User: The target is photoactive yellow protein, from Pseudomonadota.

Target sequence: MNQITFDMLSLGQTLDKLTNDQLNSLDFGVIGFDNEGMVKVYNAYESKVAGLSLESVIDSDLFNSVAPCMNNFMVAQKFEDAVDTSSELDEIMDYVLTLKMKPTRVKLRLLSSPQFSYSYVVILRS

Starting minibinder: NLYDSYMERGVTKEIIEYKEREYQIFKRLLDNATDEEDKKLYGRQAEDSADFLVFMIEVYLAQ

Here is the predicted structure of the unmutated complex.
Amino acid sequence: MNQITFDMLSLGQTLDKLTNDQLNSLDFGVIGFDNEGMVKVYNAYESKVAGLSLESVIDSDLFNSVAPCMNNFMVAQKFEDAVDTSSELDEIMDYVLTLKMKPTRVKLRLLSSPQFSYSYVVILRS
Amino acid sequence: NLYDSYMERGVTKEIIEYKEREYQIFKRLLDNATDEEDKKLYGRQAEDSADFLVFMIEVYLAQ
């Protein structure tokens, strides 16, 4: 695997193995979180475009604090269901983020598996 | 499942107010949309925001 793309089939497995330097080289946003909803991965791209520092986001509650615009039935519920049933989640959707109440049309990719260290929300802007 | 999760964590007035503002944003986007794909997306997110807001109010009142 020589290039990491938003659409690649094994994106979740790939992200789960990347170093911080590799994650920070991506041109799309990556947020990884544990089963308690605490952010464990927040790459440089997402930190820059969202205007939130890694230090302020790591170990913060993803859906209640960092990105409440994803705290809903479309996103948060799907992760809850996948984790509760120990099932796989890999879904791409068009989405409007309202971070800081500024609507931004993106593509989200929702990734979860019992085999991953974290669940991932991947954000493709433009 | 999600209900049980939020009953455990709790819901604040601040989170409810956030969701109401979010709903108003999607409603305004939907009202102004001219493209059919935009209407579908904004409509879906407006509906989800409204449904989730009702759900959060129910949790808040049960606390």

All structures and binding outcomes here are computed predictions, not measurements.

In the first trial, what comes of changing binder tyrosine 18 to threonine and phenylalanine 55 to valine?

Advisor: The pair is predicted to be harmless but no help, so the starting design remains the reference. In the binder's first helix, Tyr18 lies against target Pro68, Cys69 and Met101 and hydrogen-bonds to the Cys69 backbone; threonine keeps only Pro68. In the second helix, Val55 grazes target Phe73, where Phe55 rests firmly. New contacts from binder Glu22 to target Cys69 and binder Ile25 to target Thr98 may compensate.

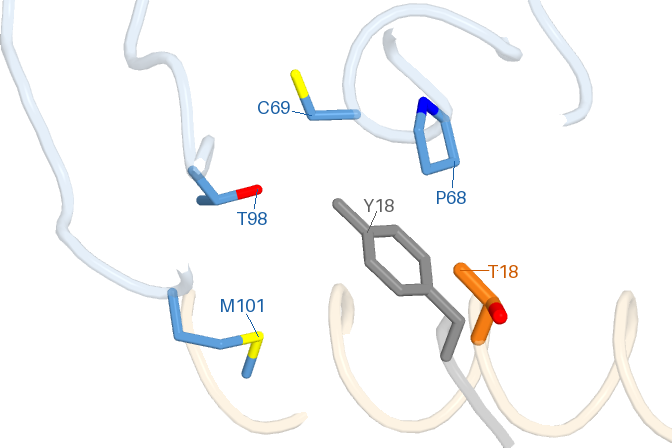
Tyrosine 18 to threonine, with the old side chain gray, the new one orange, and target Pro68, Cys69, Thr98 and Met101 blue. These views use one predicted model apiece and draw its polar contacts as dashes; the description keeps to bonds found in a majority of the models.

User: What about binder isoleucine 25 to tyrosine with glutamate 37 to aspartate?

Advisor: This is a better predicted binder and becomes the reference. Ile25, in the first helix, leans on target Met101, whereas the longer tyrosine reaches Thr98 and Pro103 and hydrogen-bonds to the Met101 backbone. Either acid at position 37 only skims target Arg105. Binder Tyr18 loses target Met101, and binder Glu22 its hydrogen bond to target Thr98. The new ring plausibly outweighs those losses, though neither swap is tested alone.

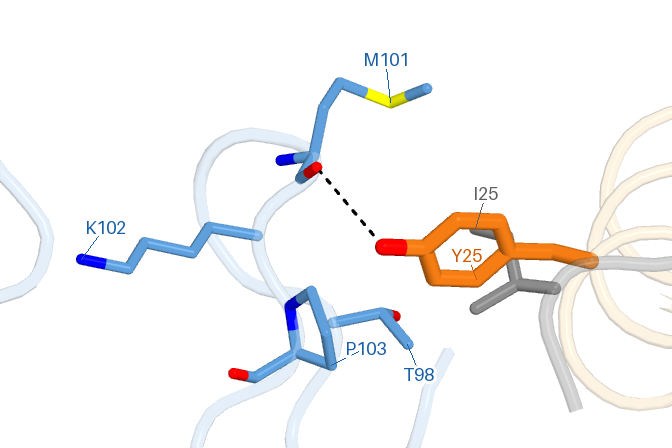
Isoleucine 25 to tyrosine, beside target Thr98, Met101, Lys102 and Pro103.

User: And binder asparagine 1 to threonine?

Advisor: The swap is neutral in silico and is not kept. Both residues hydrogen-bond to target Asp84 through their backbone, which probably makes the side chain unimportant.

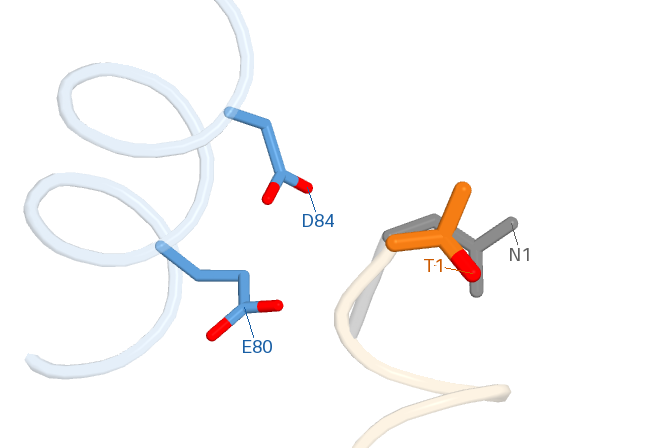
Asparagine 1 to threonine, near target Glu80 and Asp84.

User: How does the binder fare with leucine 41 to tyrosine and arginine 44 to lysine?

Advisor: It underperforms badly in silico. In the reference's second helix, Leu41 sits against target Asp94, Tyr95, Val96 and Arg105, all in strands, and Arg44 lies along target Met74. The variant cannot be placed reliably, so its contacts are unknown. Tyrosine may be too bulky there, but either swap could be responsible.

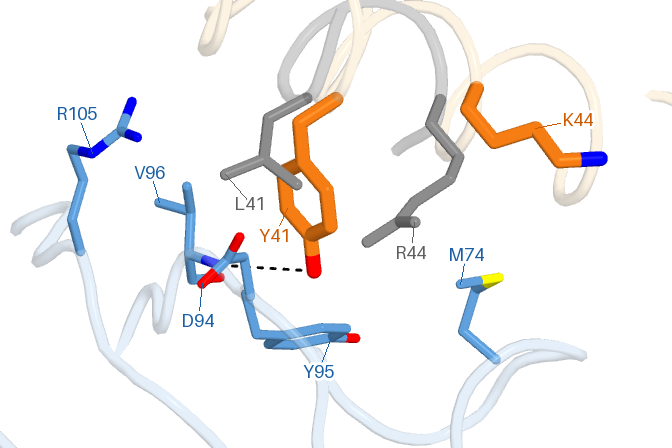
Leucine 41 to tyrosine and arginine 44 to lysine, with target Met74, Asp94, Tyr95, Val96 and Arg105.

User: What follows from binder arginine 9 to serine and glutamate 22 to arginine?

Advisor: Together they are predicted to be very harmful. The reference's Arg9 forms a salt bridge from a loop to target Asp61, while its Glu22 brushes target Pro68, Cys69 and Thr98. No dependable arrangement emerges for the variant. Losing the bridge could matter, as could putting a long, positive side chain at position 22.

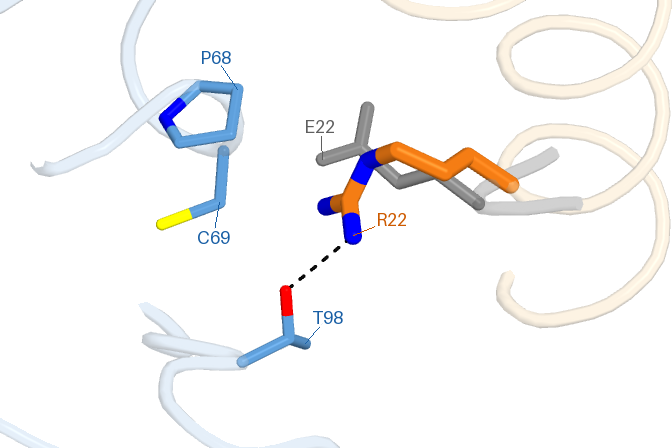
Glutamate 22 to arginine, near target Pro68, Cys69 and Thr98.

User: How about binder lysine 19 to arginine and phenylalanine 52 to valine?

Advisor: That gives a poorer predicted binder. Arg19 preserves lysine's hydrogen bonds to the backbone of target Pro68 and Asn71 and adds packing against Asn71. Phe52 spans target Asn71, Asn72 and Phe73, but the shorter valine misses Asn71. Contacts shift elsewhere too: binder Glu22 regains its bond to target Thr98, while binder Tyr25 loses its bond to target Met101. The missing ring is a plausible cause, though it is not isolated.

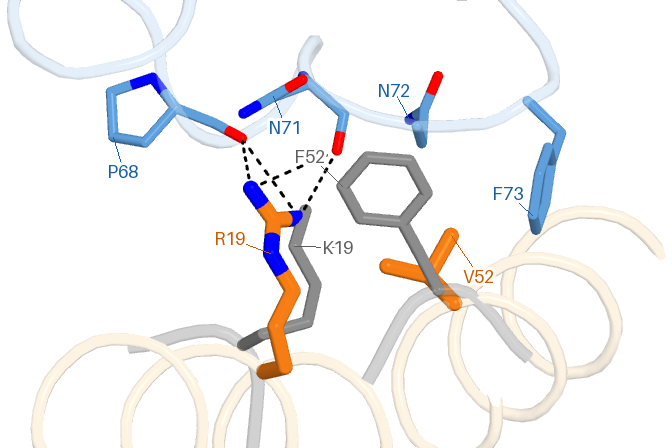
Phenylalanine 52 to valine and lysine 19 to arginine, with target Pro68, Asn71, Asn72 and Phe73.

User: What happens with binder serine 5 to alanine and tyrosine 18 to aspartate?

Advisor: The design underperforms the reference in silico. Position 5 hardly meets target Glu80 either way. Tyr18 rests on target Pro68, while aspartate finds no lasting partner. Aromatic rings pair well with proline, so a small charged group may suit this spot poorly.

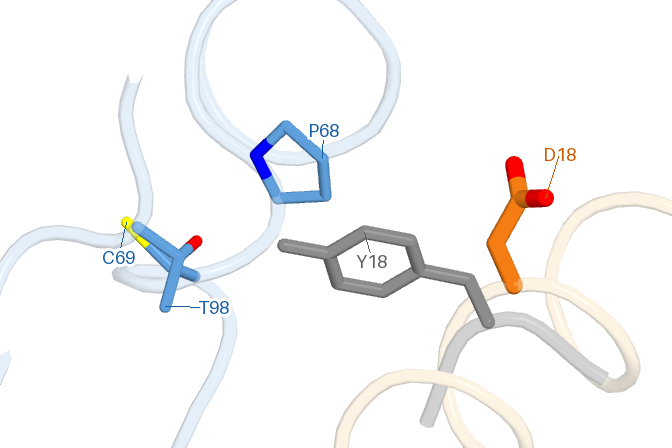
Tyrosine 18 to aspartate, beside target Pro68, Cys69 and Thr98.

User: And binder leucine 41 to tryptophan on its own?

Advisor: This single swap is predicted to be severely harmful. Tryptophan meets the same target residues as leucine, Asp94, Tyr95, Val96 and Arg105, while elsewhere binder Arg9 loses its bridge to target Asp61. The local contacts do not explain the drop. Together with the tyrosine trial at this position, it suggests that large rings fit poorly against these strands.

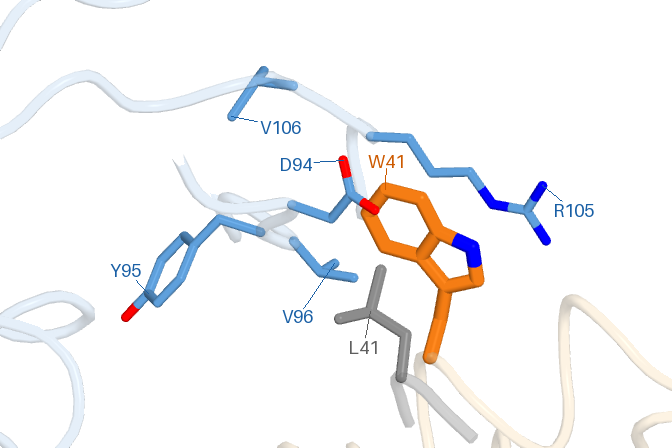
Leucine 41 to tryptophan, with target Asp94, Tyr95, Val96, Arg105 and Val106.

User: What of binder leucine 2 to asparagine plus glutamate 22 to aspartate?

Advisor: The result is a much poorer predicted binder. Leu2 nestles against target Phe73, Gln77 and Glu80; the polar asparagine keeps only Gln77, adding a hydrogen bond to it. The shorter Asp22 retains just a faint touch on target Thr98. Binder Ser5 gains a bond to target Glu80, but binder Arg9 loses its salt bridge. Reduced nonpolar coverage may contribute, though the swaps cannot be separated.

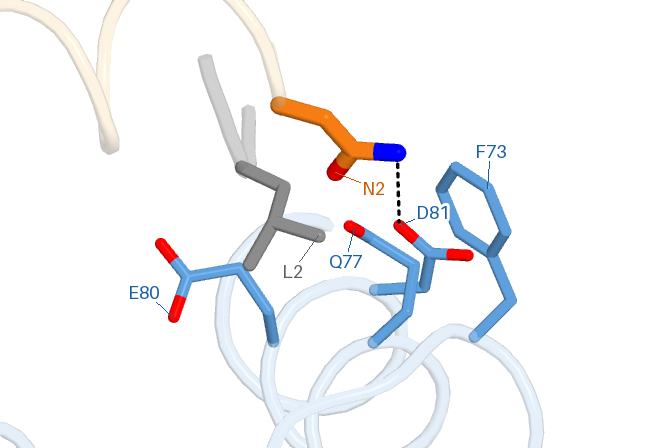
Leucine 2 to asparagine, near target Phe73, Gln77, Glu80 and Asp81.

User: How do arginine 9 to threonine and phenylalanine 26 to serine affect the binder?

Advisor: They are predicted to be harmful. Thr9 gives up the bridge to target Asp61, and Ser26, in the first helix, loses the ring's packing against target Val96 and Thr98. Neither small polar residue holds a contact, so either loss might be the cause.

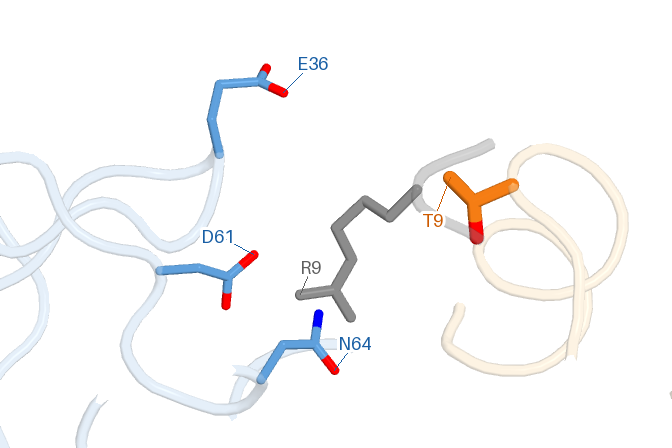
Arginine 9 to threonine, with target Glu36, Asp61 and Asn64.

User: What does binder isoleucine 15 to serine do?

Advisor: It is predicted to be helpful, and this design becomes the reference. Ile15, in the first helix, presses against target Asn64, while serine has no persistent target contact. The contacts alone do not explain the gain. Perhaps a bulky, greasy side chain is an awkward neighbour for that polar amide.

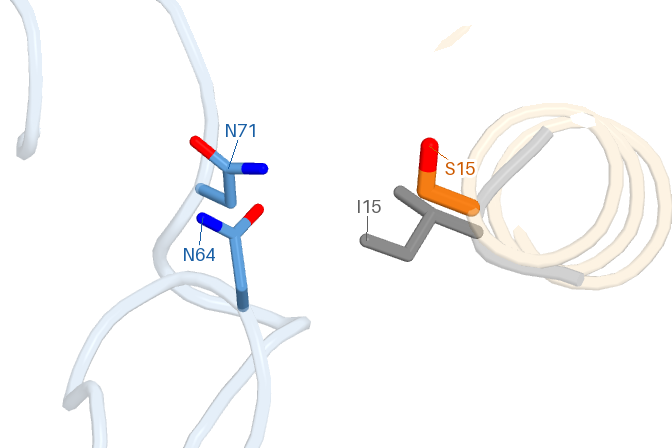
Isoleucine 15 to serine, near target Asn64 and Asn71.

User: And binder aspartate 35 to asparagine with glutamine 45 to arginine?

Advisor: This variant underperforms by a wide margin in silico. Asp35, in a loop, only grazes target Arg105, but Gln45, in the second helix, fits against target Met74, Tyr95 and Val96 and hydrogen-bonds to the Val96 backbone. The variant's placement is too uncertain to read contacts from. Arginine may be unable to reproduce the amide's fit, although the other swap could contribute.

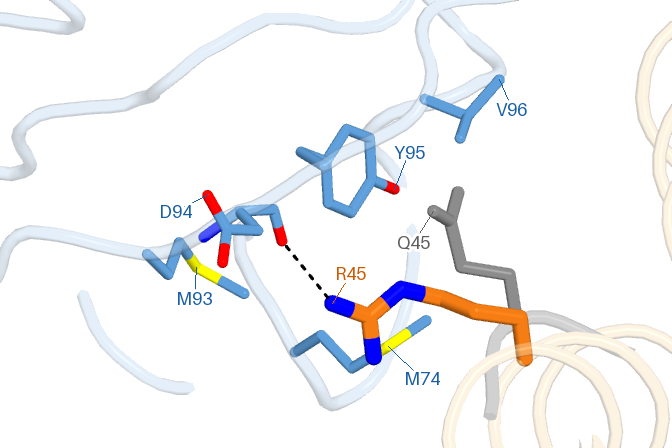
Glutamine 45 to arginine, with target Met74, Met93, Asp94, Tyr95 and Val96.

User: What about binder valine 11 to isoleucine?

Advisor: Predicted binding is about the same, so the reference stands. Neither side chain engages the target consistently from this loop position, which may be why the extra carbon matters little.

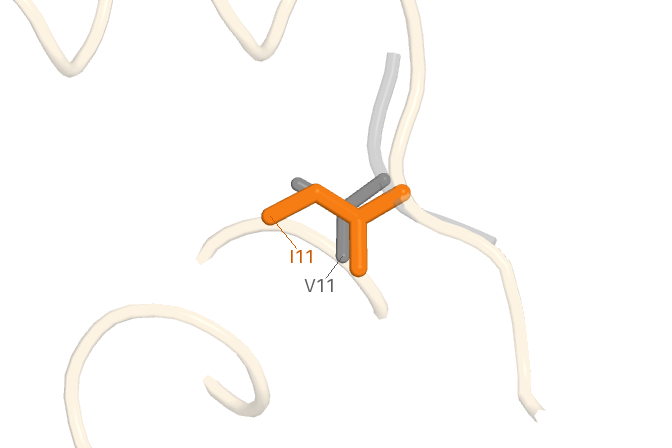
Valine 11 to isoleucine, with no target residue close enough to draw.

User: What comes of binder arginine 9 to serine and aspartate 37 to glutamate?

Advisor: These swaps are predicted to be harmless, without a gain, and are not carried forward. In the current reference Arg9 merely brushes target Glu36, so serine, which has no stable partner, gives up little. Position 37 still skims target Arg105, which gains a salt bridge from binder Asp35. This casts suspicion on Arg22 in the earlier Ser9 trial, although Arg9 has a salt bridge to lose in that background.

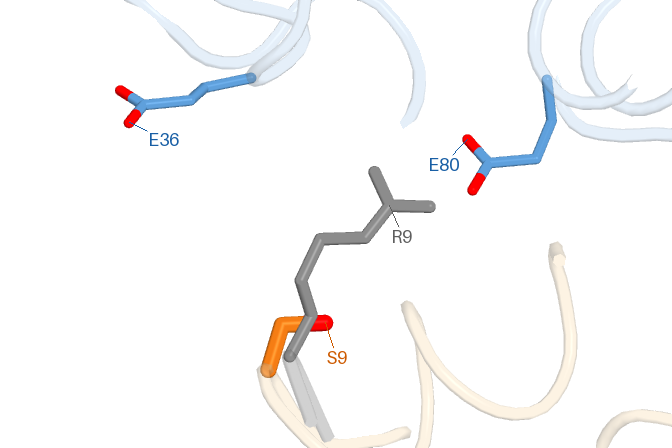
Arginine 9 to serine, near target Glu36 and Glu80.

User: How about binder aspartate 51 to serine and phenylalanine 55 to tyrosine?

Advisor: The design roughly matches the reference in silico and does not replace it. Both second-helix positions stay against target Phe73. The binder's opening loop trades contacts, perhaps evenly: its Ser5 bonds to target Glu80 and its Tyr6 reaches target Gly37 and Phe63, while its Asn1 releases target Asp84 and its Leu2 leaves target Phe73 and Gln77.

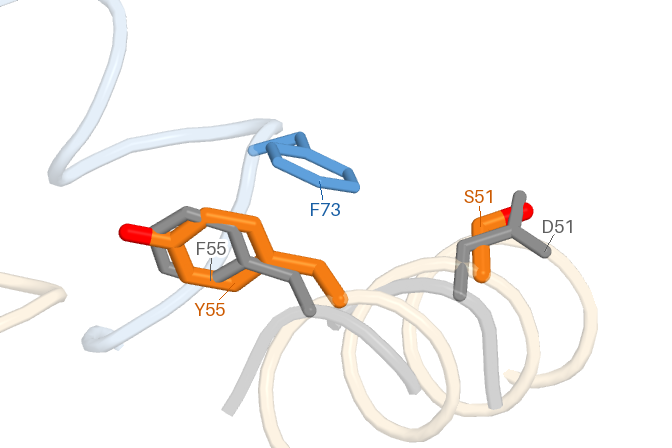
Aspartate 51 to serine and phenylalanine 55 to tyrosine, beside target Phe73.

User: What happens with binder tyrosine 3 to lysine and phenylalanine 26 to leucine?

Advisor: This design outperforms the reference in silico and takes its place. Position 3 has no lasting target contact before or after. Leu26 remains against target Thr98 but gives up Val96. Elsewhere, binder Ser5 gains a hydrogen bond to target Glu80, and binder Arg9 and Arg44 bond to the backbones of target Glu36 and Asp94 respectively, while binder Leu2 leaves target Phe73. A smaller but still nonpolar residue at position 26 may let the binder settle better, though Lys3 could share the credit.

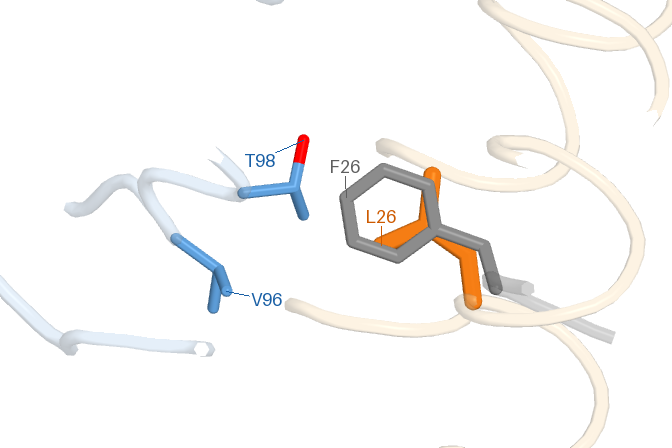
Phenylalanine 26 to leucine, with target Val96 and Thr98.

User: And binder aspartate 51 to glutamine with phenylalanine 52 to asparagine?

Advisor: The pair makes a poorer predicted binder. Gln51 scarcely reaches target Phe73, which Asp51 rests against. Asn52 exchanges the ring's broad contact with target Asn71, Asn72 and Phe73 for a hydrogen bond to the Asn71 backbone. Binder Leu2 also loses target Glu80, and binder Arg44 its bond to target Asp94. As with valine at position 52, thinner coverage of this target loop may be the cost.

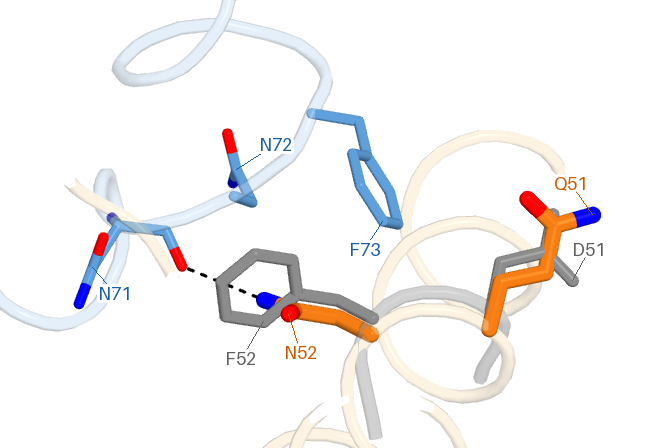
Phenylalanine 52 to asparagine and aspartate 51 to glutamine, with target Asn71, Asn72 and Phe73.

User: Which design is best overall?

Advisor: The current reference, a far better predicted binder than the start, carries tyrosine 3 to lysine, isoleucine 15 to serine, isoleucine 25 to tyrosine, phenylalanine 26 to leucine and glutamate 37 to aspartate. Its interface is modelled with confidence.

Final sequence: NLKDSYMERGVTKESIEYKEREYQYLKRLLDNATDEDDKKLYGRQAEDSADFLVFMIEVYLAQ

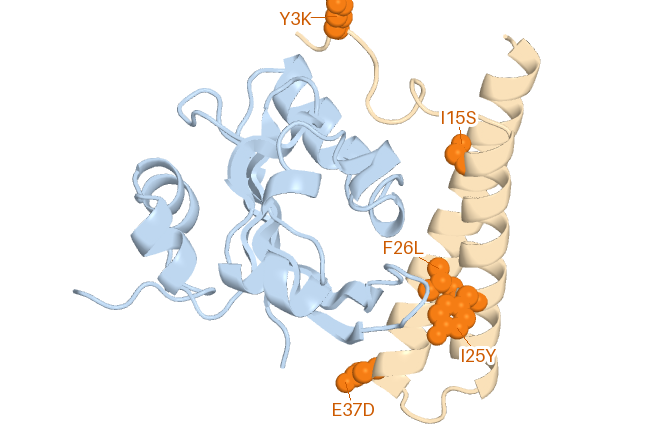
The whole final complex, with the target pale blue, the binder pale orange and side chains that differ from the start as orange spheres.

User: What does this target want from a binder?

Advisor: The predictions favor covering the target from Pro68 to Met74 and from Asp94 to Arg105, with hydrogen bonds to its exposed backbone. In the binder's first helix, that means Tyr18 on target Pro68, Lys19 bonding to the nearby target backbone, and a small polar residue at position 15. Paired swaps also point to tyrosine at 25, against target Thr98, Met101 and Pro103, and a medium nonpolar residue at 26.

In the second helix, they favor leucine at 41 against the target strands, glutamine at 45 bonding to target Val96, and an aromatic ring at 52 across target Asn71 to Phe73. Binder Asp38 pairs with target Arg105, and binder Asp48 bonds to the backbone of target Phe73 and Met74, though neither is varied. The binder's opening loop adds Leu2, Ser5, Tyr6 and Met7 around target Glu80.

The clearest thing to avoid is a bulky ring at binder position 41. With less certainty, because the swaps come in pairs, the predictions also disfavor arginine at 22 or 45, aspartate at 18 or 22, small polar residues at 2 or 26, and losing the ring at 52.